Q: How does a small protein grip a helical surface where leucine, valine, proline and methionine lie among glutamines and side chains of both charges? It has to cover the greasy part without stranding the polar groups. That is the problem posed by an HTH hxlR-type domain-containing protein from Chitinophagaceae.

The target sequence is: MYTRKIPRLYNCSLEVTMEVMGGKWKPFIICYLQQGPKRPSELLKMINGASKRVISQQLKELEDHEIVAKNVYAEVPLRTEYYLTDFGKELLPVVLMMEQWGRKYQPHLENKRTA

The starting minibinder, 87 residues long, is: GKSIPELRAEFEKTQKKRRAELRKLYAYLGDPVGRALMDMLFDAAEEIVASTNDKDELKLKISLIVNVAEVLLEKARRAVAAKKAAQ

A model of the two together, with the target as the first chain:
Amino acid sequence: MYTRKIPRLYNCSLEVTMEVMGGKWKPFIICYLQQGPKRPSELLKMINGASKRVISQQLKELEDHEIVAKNVYAEVPLRTEYYLTDFGKELLPVVLMMEQWGRKYQPHLENKRTA
Amino acid sequence: GKSIPELRAEFEKTQKKRRAELRKLYAYLGDPVGRALMDMLFDAAEEIVASTNDKDELKLKISLIVNVAEVLLEKARRAVAAKKAAQ
């Protein structure tokens, strides 16, 4: 006698979301890239507190999930720019709602830090 | 460059047009849940713009909000086209 389990791939759809865009800077990267293509160095300047290594790693993860893509221009030195794919653009409403909630919660968080 | 009041005024004018188009599309689709979600996103957008007082941050948020509205428009236009093709 045997019992077979077919494990669920995910516990719920939020796990998919976290797999794709889970990472402190990924919503920021998405937010800045909706303005148009950007070099990694431009993103680093726009995101206070992020290291070059972490931004590069999170760009790679977003690229692996097809949320961003890059163009490499044949120049000396090579110029690489990242941009949002069509899949990446579909995350923009999610980023907007994250921003809205963060704004509503911010006074509570600030009060805890100063209390 | 434009002042914060000028940025807000231009944003409000263009968002009013986008919202009006989306309302017509959702009316054609008969999708009250989609309409409610769209209205929630537009209301959130207005709150963010009204309370953003740094010019660089305002430009970033307006850009984000405009792109969200365009995503919604593209999806709604495709759904309407598909519904018309099925008739």

A: Every structure and outcome here comes from computational prediction, with no experimental check. The binder's second helix lies against target P93, L96, M97, Q100 and R103, while its third reaches target C31, Y32, Q34, Q35, K89, L92, V95 and E99. All substitutions are in the binder, and each design is built on and compared with the incumbent, the best so far.

Q: What does A44H/S63Y do?

A: Predicted binding is reduced. In the incumbent, A44 rests against target Q100 and S63 hydrogen bonds to target Q34. The variant has no reliable placement on the target. Both small side chains become rings, so crowding is plausible, but neither can be singled out.

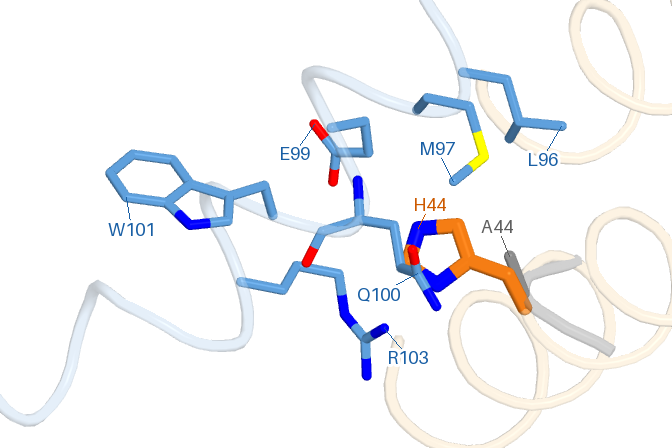
A44H is overlaid on the incumbent's pose, with the old side chain in gray, the new in orange, and target residues including M97, Q100 and W101 in blue. Only one of the repeated predictions is pictured each time, with dashes for its possible hydrogen bonds; the discussion ignores those that don't recur across predictions.

Q: And L41V/K59E?

A: The pair is predicted to be neutral, and the incumbent stays. L41 lies against target P93 and M97, whereas the shorter valine only grazes L96 and M97. Binder A44 picks up contact with target M97, which may compensate. Position 59 has no consistent partner with either charge.

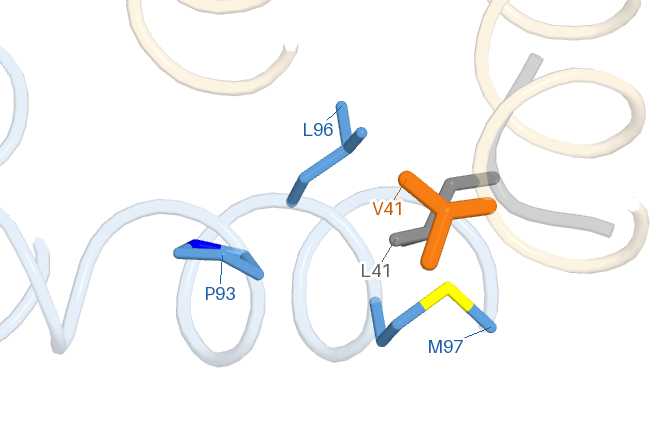
L41V is shown beside target P93, L96 and M97.

Q: How does E57D/E74K fare?

A: It is expected to be a much stronger binder and becomes the incumbent. E57 on the third helix sits near target E99, acid beside acid. Aspartate, one methylene shorter, instead forms a salt bridge with target R103. K74 brushes target D86, where E74 had no partner, and binder K61 now lies near the like-charged R103. Trading repulsion for attraction at 57 is a likely explanation, though the substitutions are not separated.

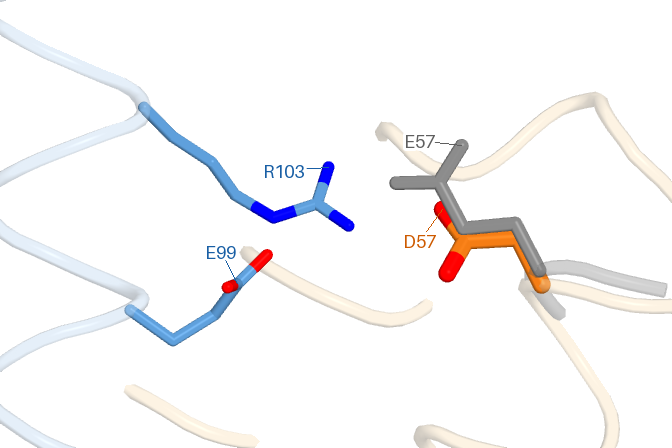
E57D is shown with target E99 and R103.

Q: What about T52Y/L64Y?

A: Computed binding goes down sharply. Loop residue T52 hydrogen bonds to target R103, and L64 nestles against target Q34, L92 and L96. With tyrosine at both, the complex cannot be placed with confidence. The rings may be too large for these spots.

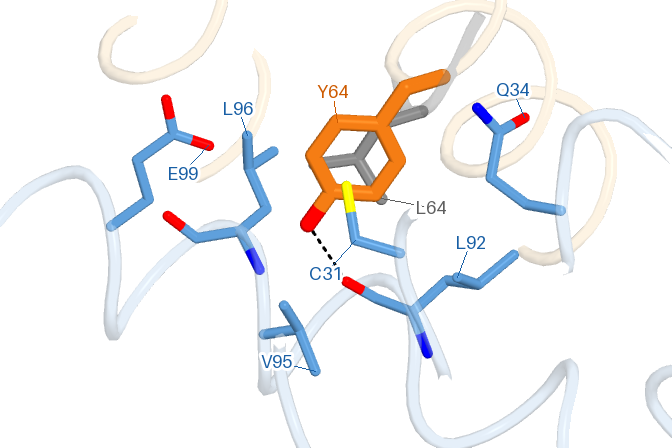
L64Y is shown among target C31, Q34, L92, V95 and L96.

Q: What comes of T52D/K61H/K74H?

A: This set is expected to hurt. D52 turns the hydrogen bond with target R103 into a salt bridge, but binder D57 loses its own bridge there. H61 hydrogen bonds to R103 and still touches target E99, without lysine's ion pair. H74 loses the glancing contact with target D86, and binder I48 leaves target L96. The gains apparently fail to cover the losses.

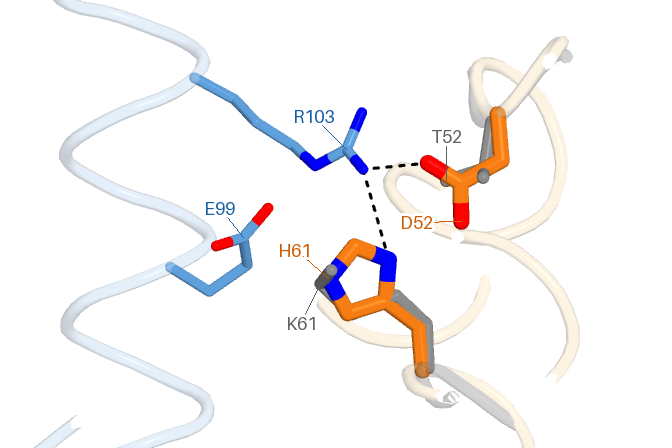
K61H and T52D are shown with target E99 and R103.

Q: And R18A/I48V?

A: The design is expected to be a weaker binder. I48 on the second helix spans target L96, E99, Q100 and R103. Valine, a carbon smaller, no longer reaches L96, although binder L64 gains contact with target V95. Position 18 is off the interface, so lost hydrophobic cover is the more visible cause, but an effect of R18A on the fold is possible.

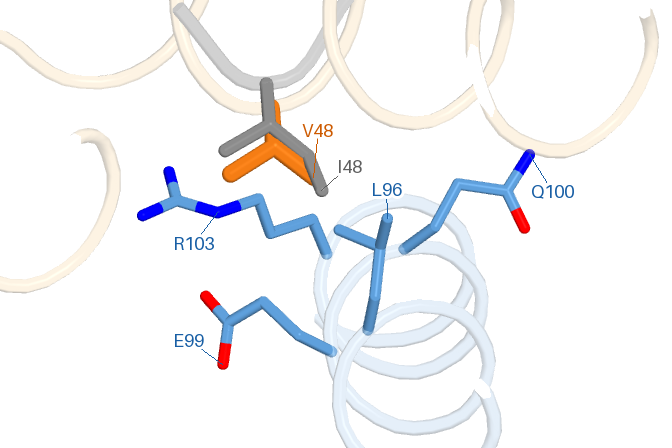
I48V is shown against target L96, E99, Q100 and R103.

Q: What happens with D57L/S63N?

A: Predicted binding is greatly reduced, and no dependable pose emerges. Leucine cannot replace the salt bridge from D57 to target R103. Asparagine can hydrogen bond, but its greater reach may not suit the link that S63 makes to target Q34.

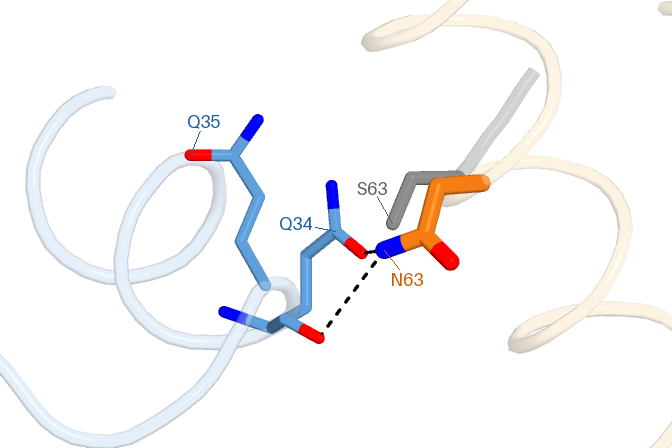
S63N is shown near target Q34 and Q35.

Q: What is the effect of L25K/A50G?

A: Computed binding goes up, making this the incumbent. Neither position, on the first and second helices respectively, keeps contact with the target before or after, so the contacts do not explain the gain.

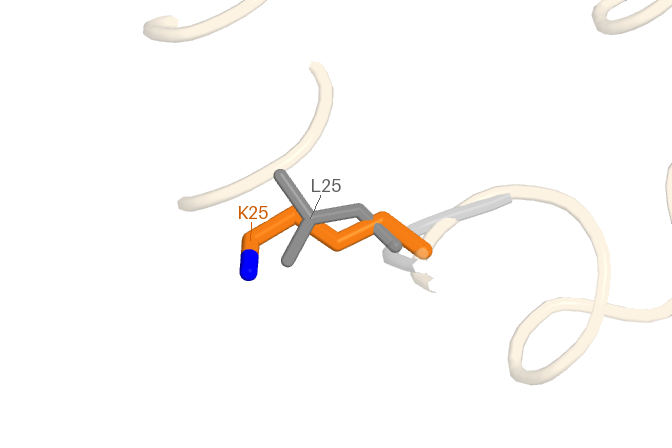
L25K is shown with no target residue close enough to draw.

Q: How about T52D/V71D?

A: The pair is predicted to be strongly deleterious. D52 again bridges to target R103, but D71 loses valine's contact with target K89 and forms no ion pair in return. Binder K61 loses its bridge to target E99, D57 comes near that same acid, and N67 leaves target L92. Both designs with D52 give up an existing salt bridge, suggesting that an extra acid unsettles this network.

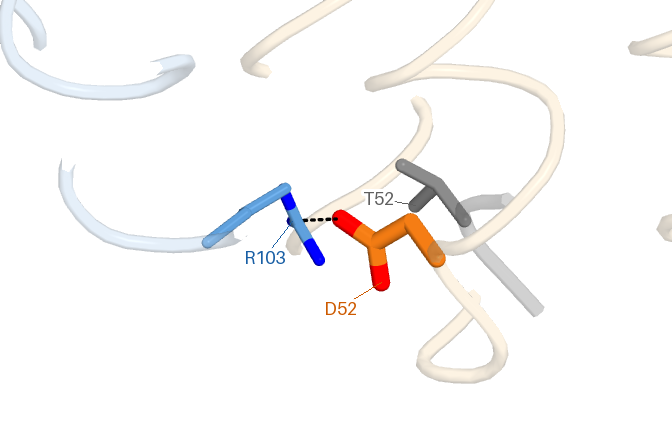
T52D is shown beside target R103.

Q: And S63Y/K75R?

A: They are expected to hurt badly. Y63 leans on target Q35 and gives up serine's hydrogen bond to Q34, while binder L64 also loses its side-chain contact with Q34. R75 turns a simple contact with target E90 into a salt bridge and a backbone hydrogen bond. Those additions seem to matter less than the disturbed fit around Q34.

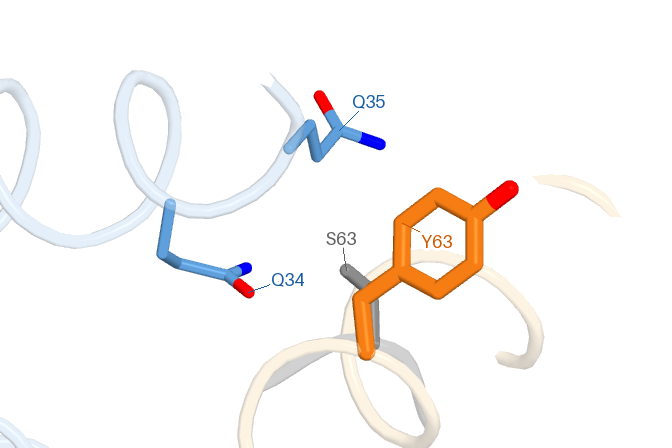
S63Y is shown with target Q34 and Q35.

Q: What does L64M/V68I give?

A: Computed binding falls steeply. Yet M64 keeps leucine's contacts with target C31, Q34, L92, V95 and L96, and I68 keeps valine's with target L92, P93 and L96. The contacts leave the result unexplained, though methionine's flexibility or isoleucine's added bulk might fit less well.

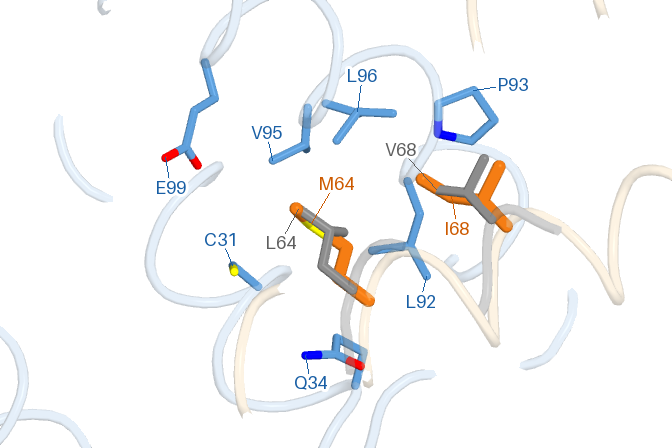
L64M and V68I are shown against target Q34, L92, P93, V95 and L96.

Q: What about R35S/I65A/V68T?

A: The combination is expected to help and becomes the incumbent. T68, similar in shape to valine, still meets target L92, P93 and L96. A65 gives up isoleucine's contact with L96, which binder A45 now touches, and binder N67 leaves target L92. Binder position 35 stays off the interface. Less bulk may let the helices settle differently around L96, but no single substitution earns the credit.

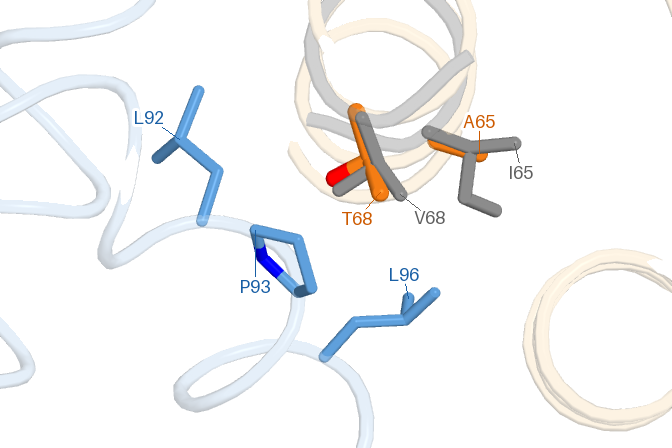
V68T and I65A are shown with target L92, P93 and L96.

Q: How does L41M/S51D do?

A: Predicted binding is reduced. M41 covers target P93, L96 and M97 as leucine does, and binder V71 gains contact with P93. D51, however, only skims target R103, to which serine hydrogen bonds, and binder T52 and D57 lose their bonds to that arginine too. Disruption there is the likelier cause.

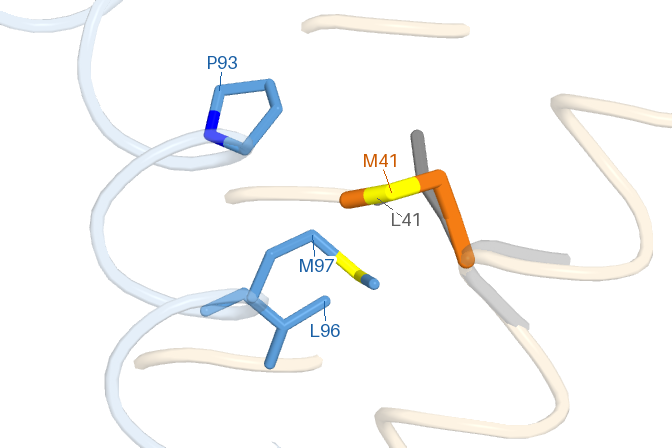
L41M is shown against target P93, L96 and M97.

Q: And L41E/L60H?

A: This is expected to be a far weaker binder, with no trustworthy pose. L41 covers target P93, L96 and M97, and L60 lies against target C31, Y32 and Q35. Polar replacements probably cost more to bury, especially a carboxylate among nonpolar neighbors.

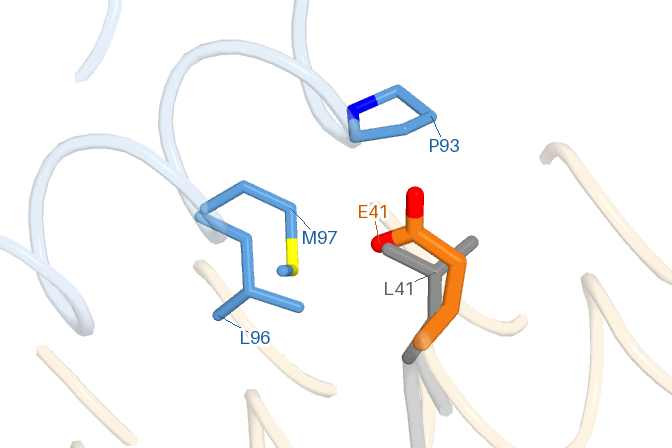
L41E is overlaid on the incumbent's pose near target P93, L96 and M97.

Q: What happens with K61L/L64I?

A: Computed binding drops heavily, and the binder's position becomes uncertain. L61 cannot make lysine's salt bridge to target E99. Isoleucine branches closer to the backbone than leucine, which may alter the fit of position 64 against target L92, V95 and L96.

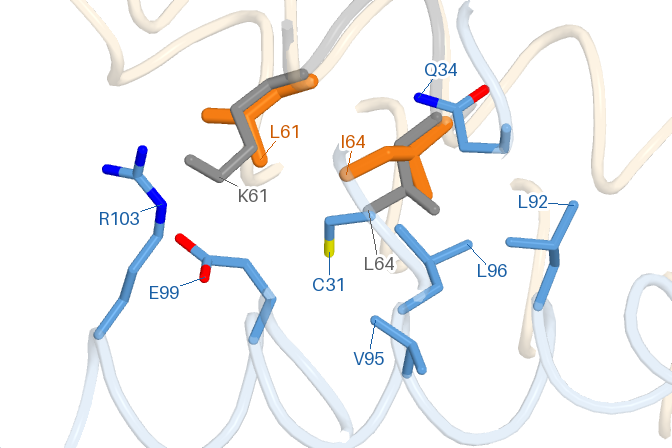
L64I and K61L are shown with target Q34, L92, V95, L96, E99 and R103.

Q: What comes of D57S/N67D?

A: The pair is predicted to be highly deleterious and yields no convincing complex. S57 lacks the charge that pairs with target R103. N67 hydrogen bonds to both the backbone and side chain of target Q34, and aspartate, lacking the amide's donor, probably cannot reproduce that arrangement.

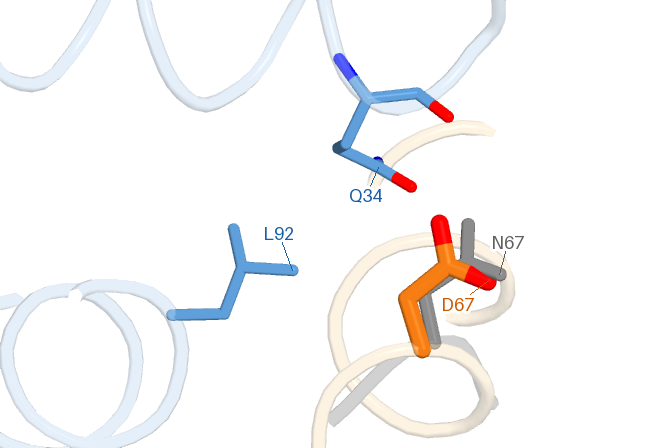
N67D is shown beside target Q34 and L92.

Q: And E47M/L64H?

A: Predicted binding is much reduced, again without a settled pose. E47 on the second helix hydrogen bonds to target Q100, a role that suits methionine poorly. H64 would bring a polar ring to leucine's place against target L92, V95 and L96. Either could contribute.

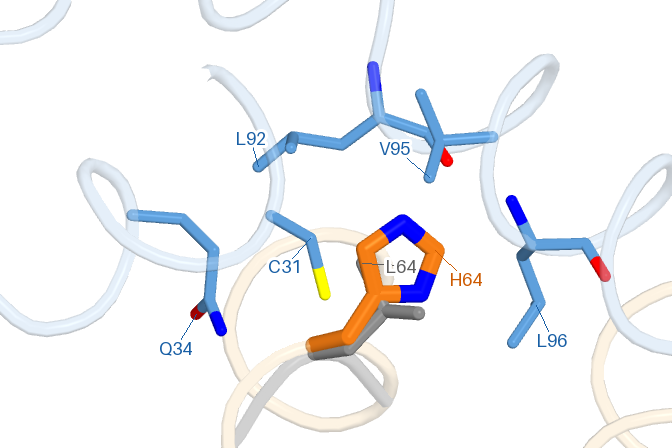
L64H is overlaid on the incumbent's pose among target C31, Q34, L92, V95 and L96.

Q: How does E47R/V71L fare?

A: It is expected to hurt considerably. R47 makes only fleeting contact with target Q100, losing glutamate's hydrogen bond. L71 meets target E90 and P93 in place of K89. Binder K75 gains a bridge to target E90, but T68 leaves target L92, suggesting that the larger leucine shifts the third helix.

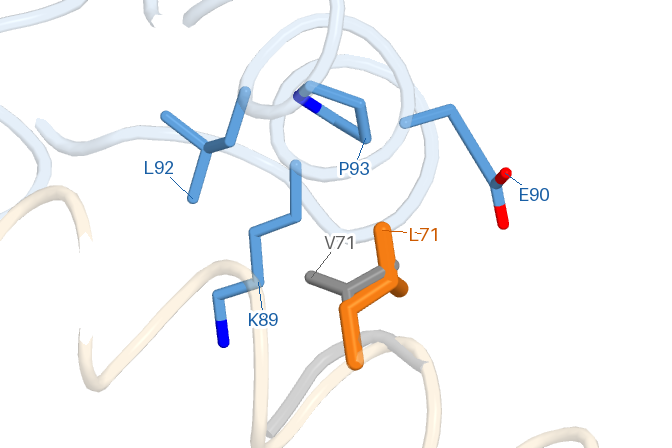
V71L is shown with target K89, E90, L92 and P93.

Q: What about L60F/K61R?

A: Computed binding goes down a long way, and the pose is unresolved. Both substitutions keep their chemical class, but phenylalanine may overfill the space beside target C31, Y32 and Q35. Arginine could still pair with target E99, yet might crowd the like-charged target R103.

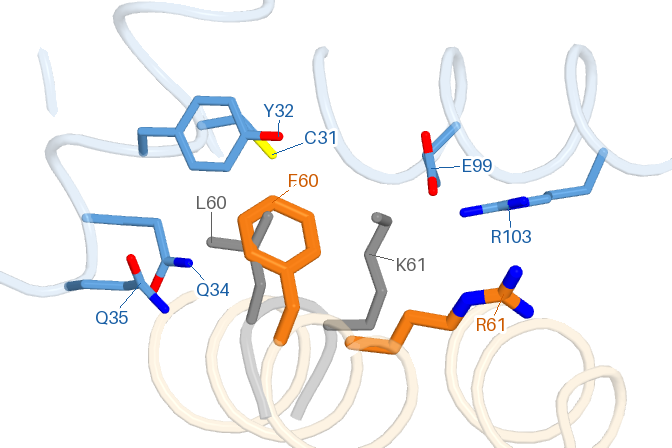
L60F and K61R are shown with target C31, Y32, Q35, E99 and R103.

Q: Which design is best overall?

A: The one carrying L25K/R35S/A50G/E57D/I65A/V68T/E74K. It has a confidently modelled interface and is expected to be a much stronger binder than the start.

Its sequence is: GKSIPELRAEFEKTQKKRRAELRKKYAYLGDPVGSALMDMLFDAAEEIVGSTNDKDDLKLKISLAVNTAEVLLKKARRAVAAKKAAQ

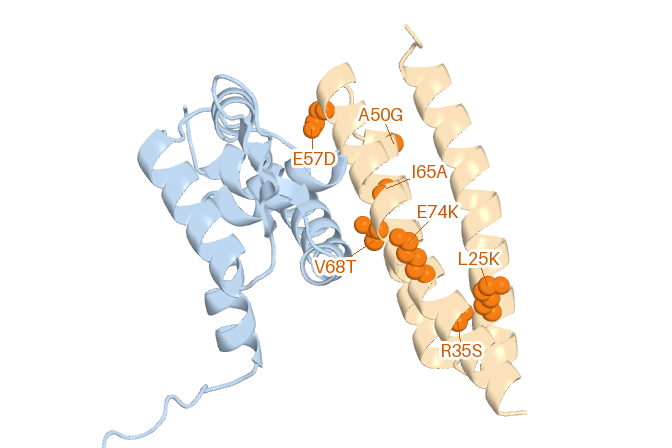
The final complex has the target in pale blue, the binder in pale orange, and side chains that differ from the start as orange spheres.

Q: What does this target want from a binder?

A: The predictions favor closely fitted aliphatic side chains over the target's L92, P93, V95, L96 and M97. Binder L41, I48 and L64 supply them, alongside small A44, A45 and T68, and position 41 appears to tolerate valine. At the edges, binder L60 covers target C31, Y32 and Q35, and V71 meets target K89.

Around that core, the favored polar partners are binder S63 and N67 for target Q34, E47 for target Q100, and K61 for target E99. Target R103 is best served by a short acid at binder position 57, with neutral hydroxyls at 51 and 52.

The predictions argue against extra acids at 51 or 52, removing the charge at 57 or 61, polar groups at 41 or 60, larger side chains at 44, 63, 68 or 71, and any of the replacements tried for L64. Because the substitutions come in groups, these preferences are inferences about each position.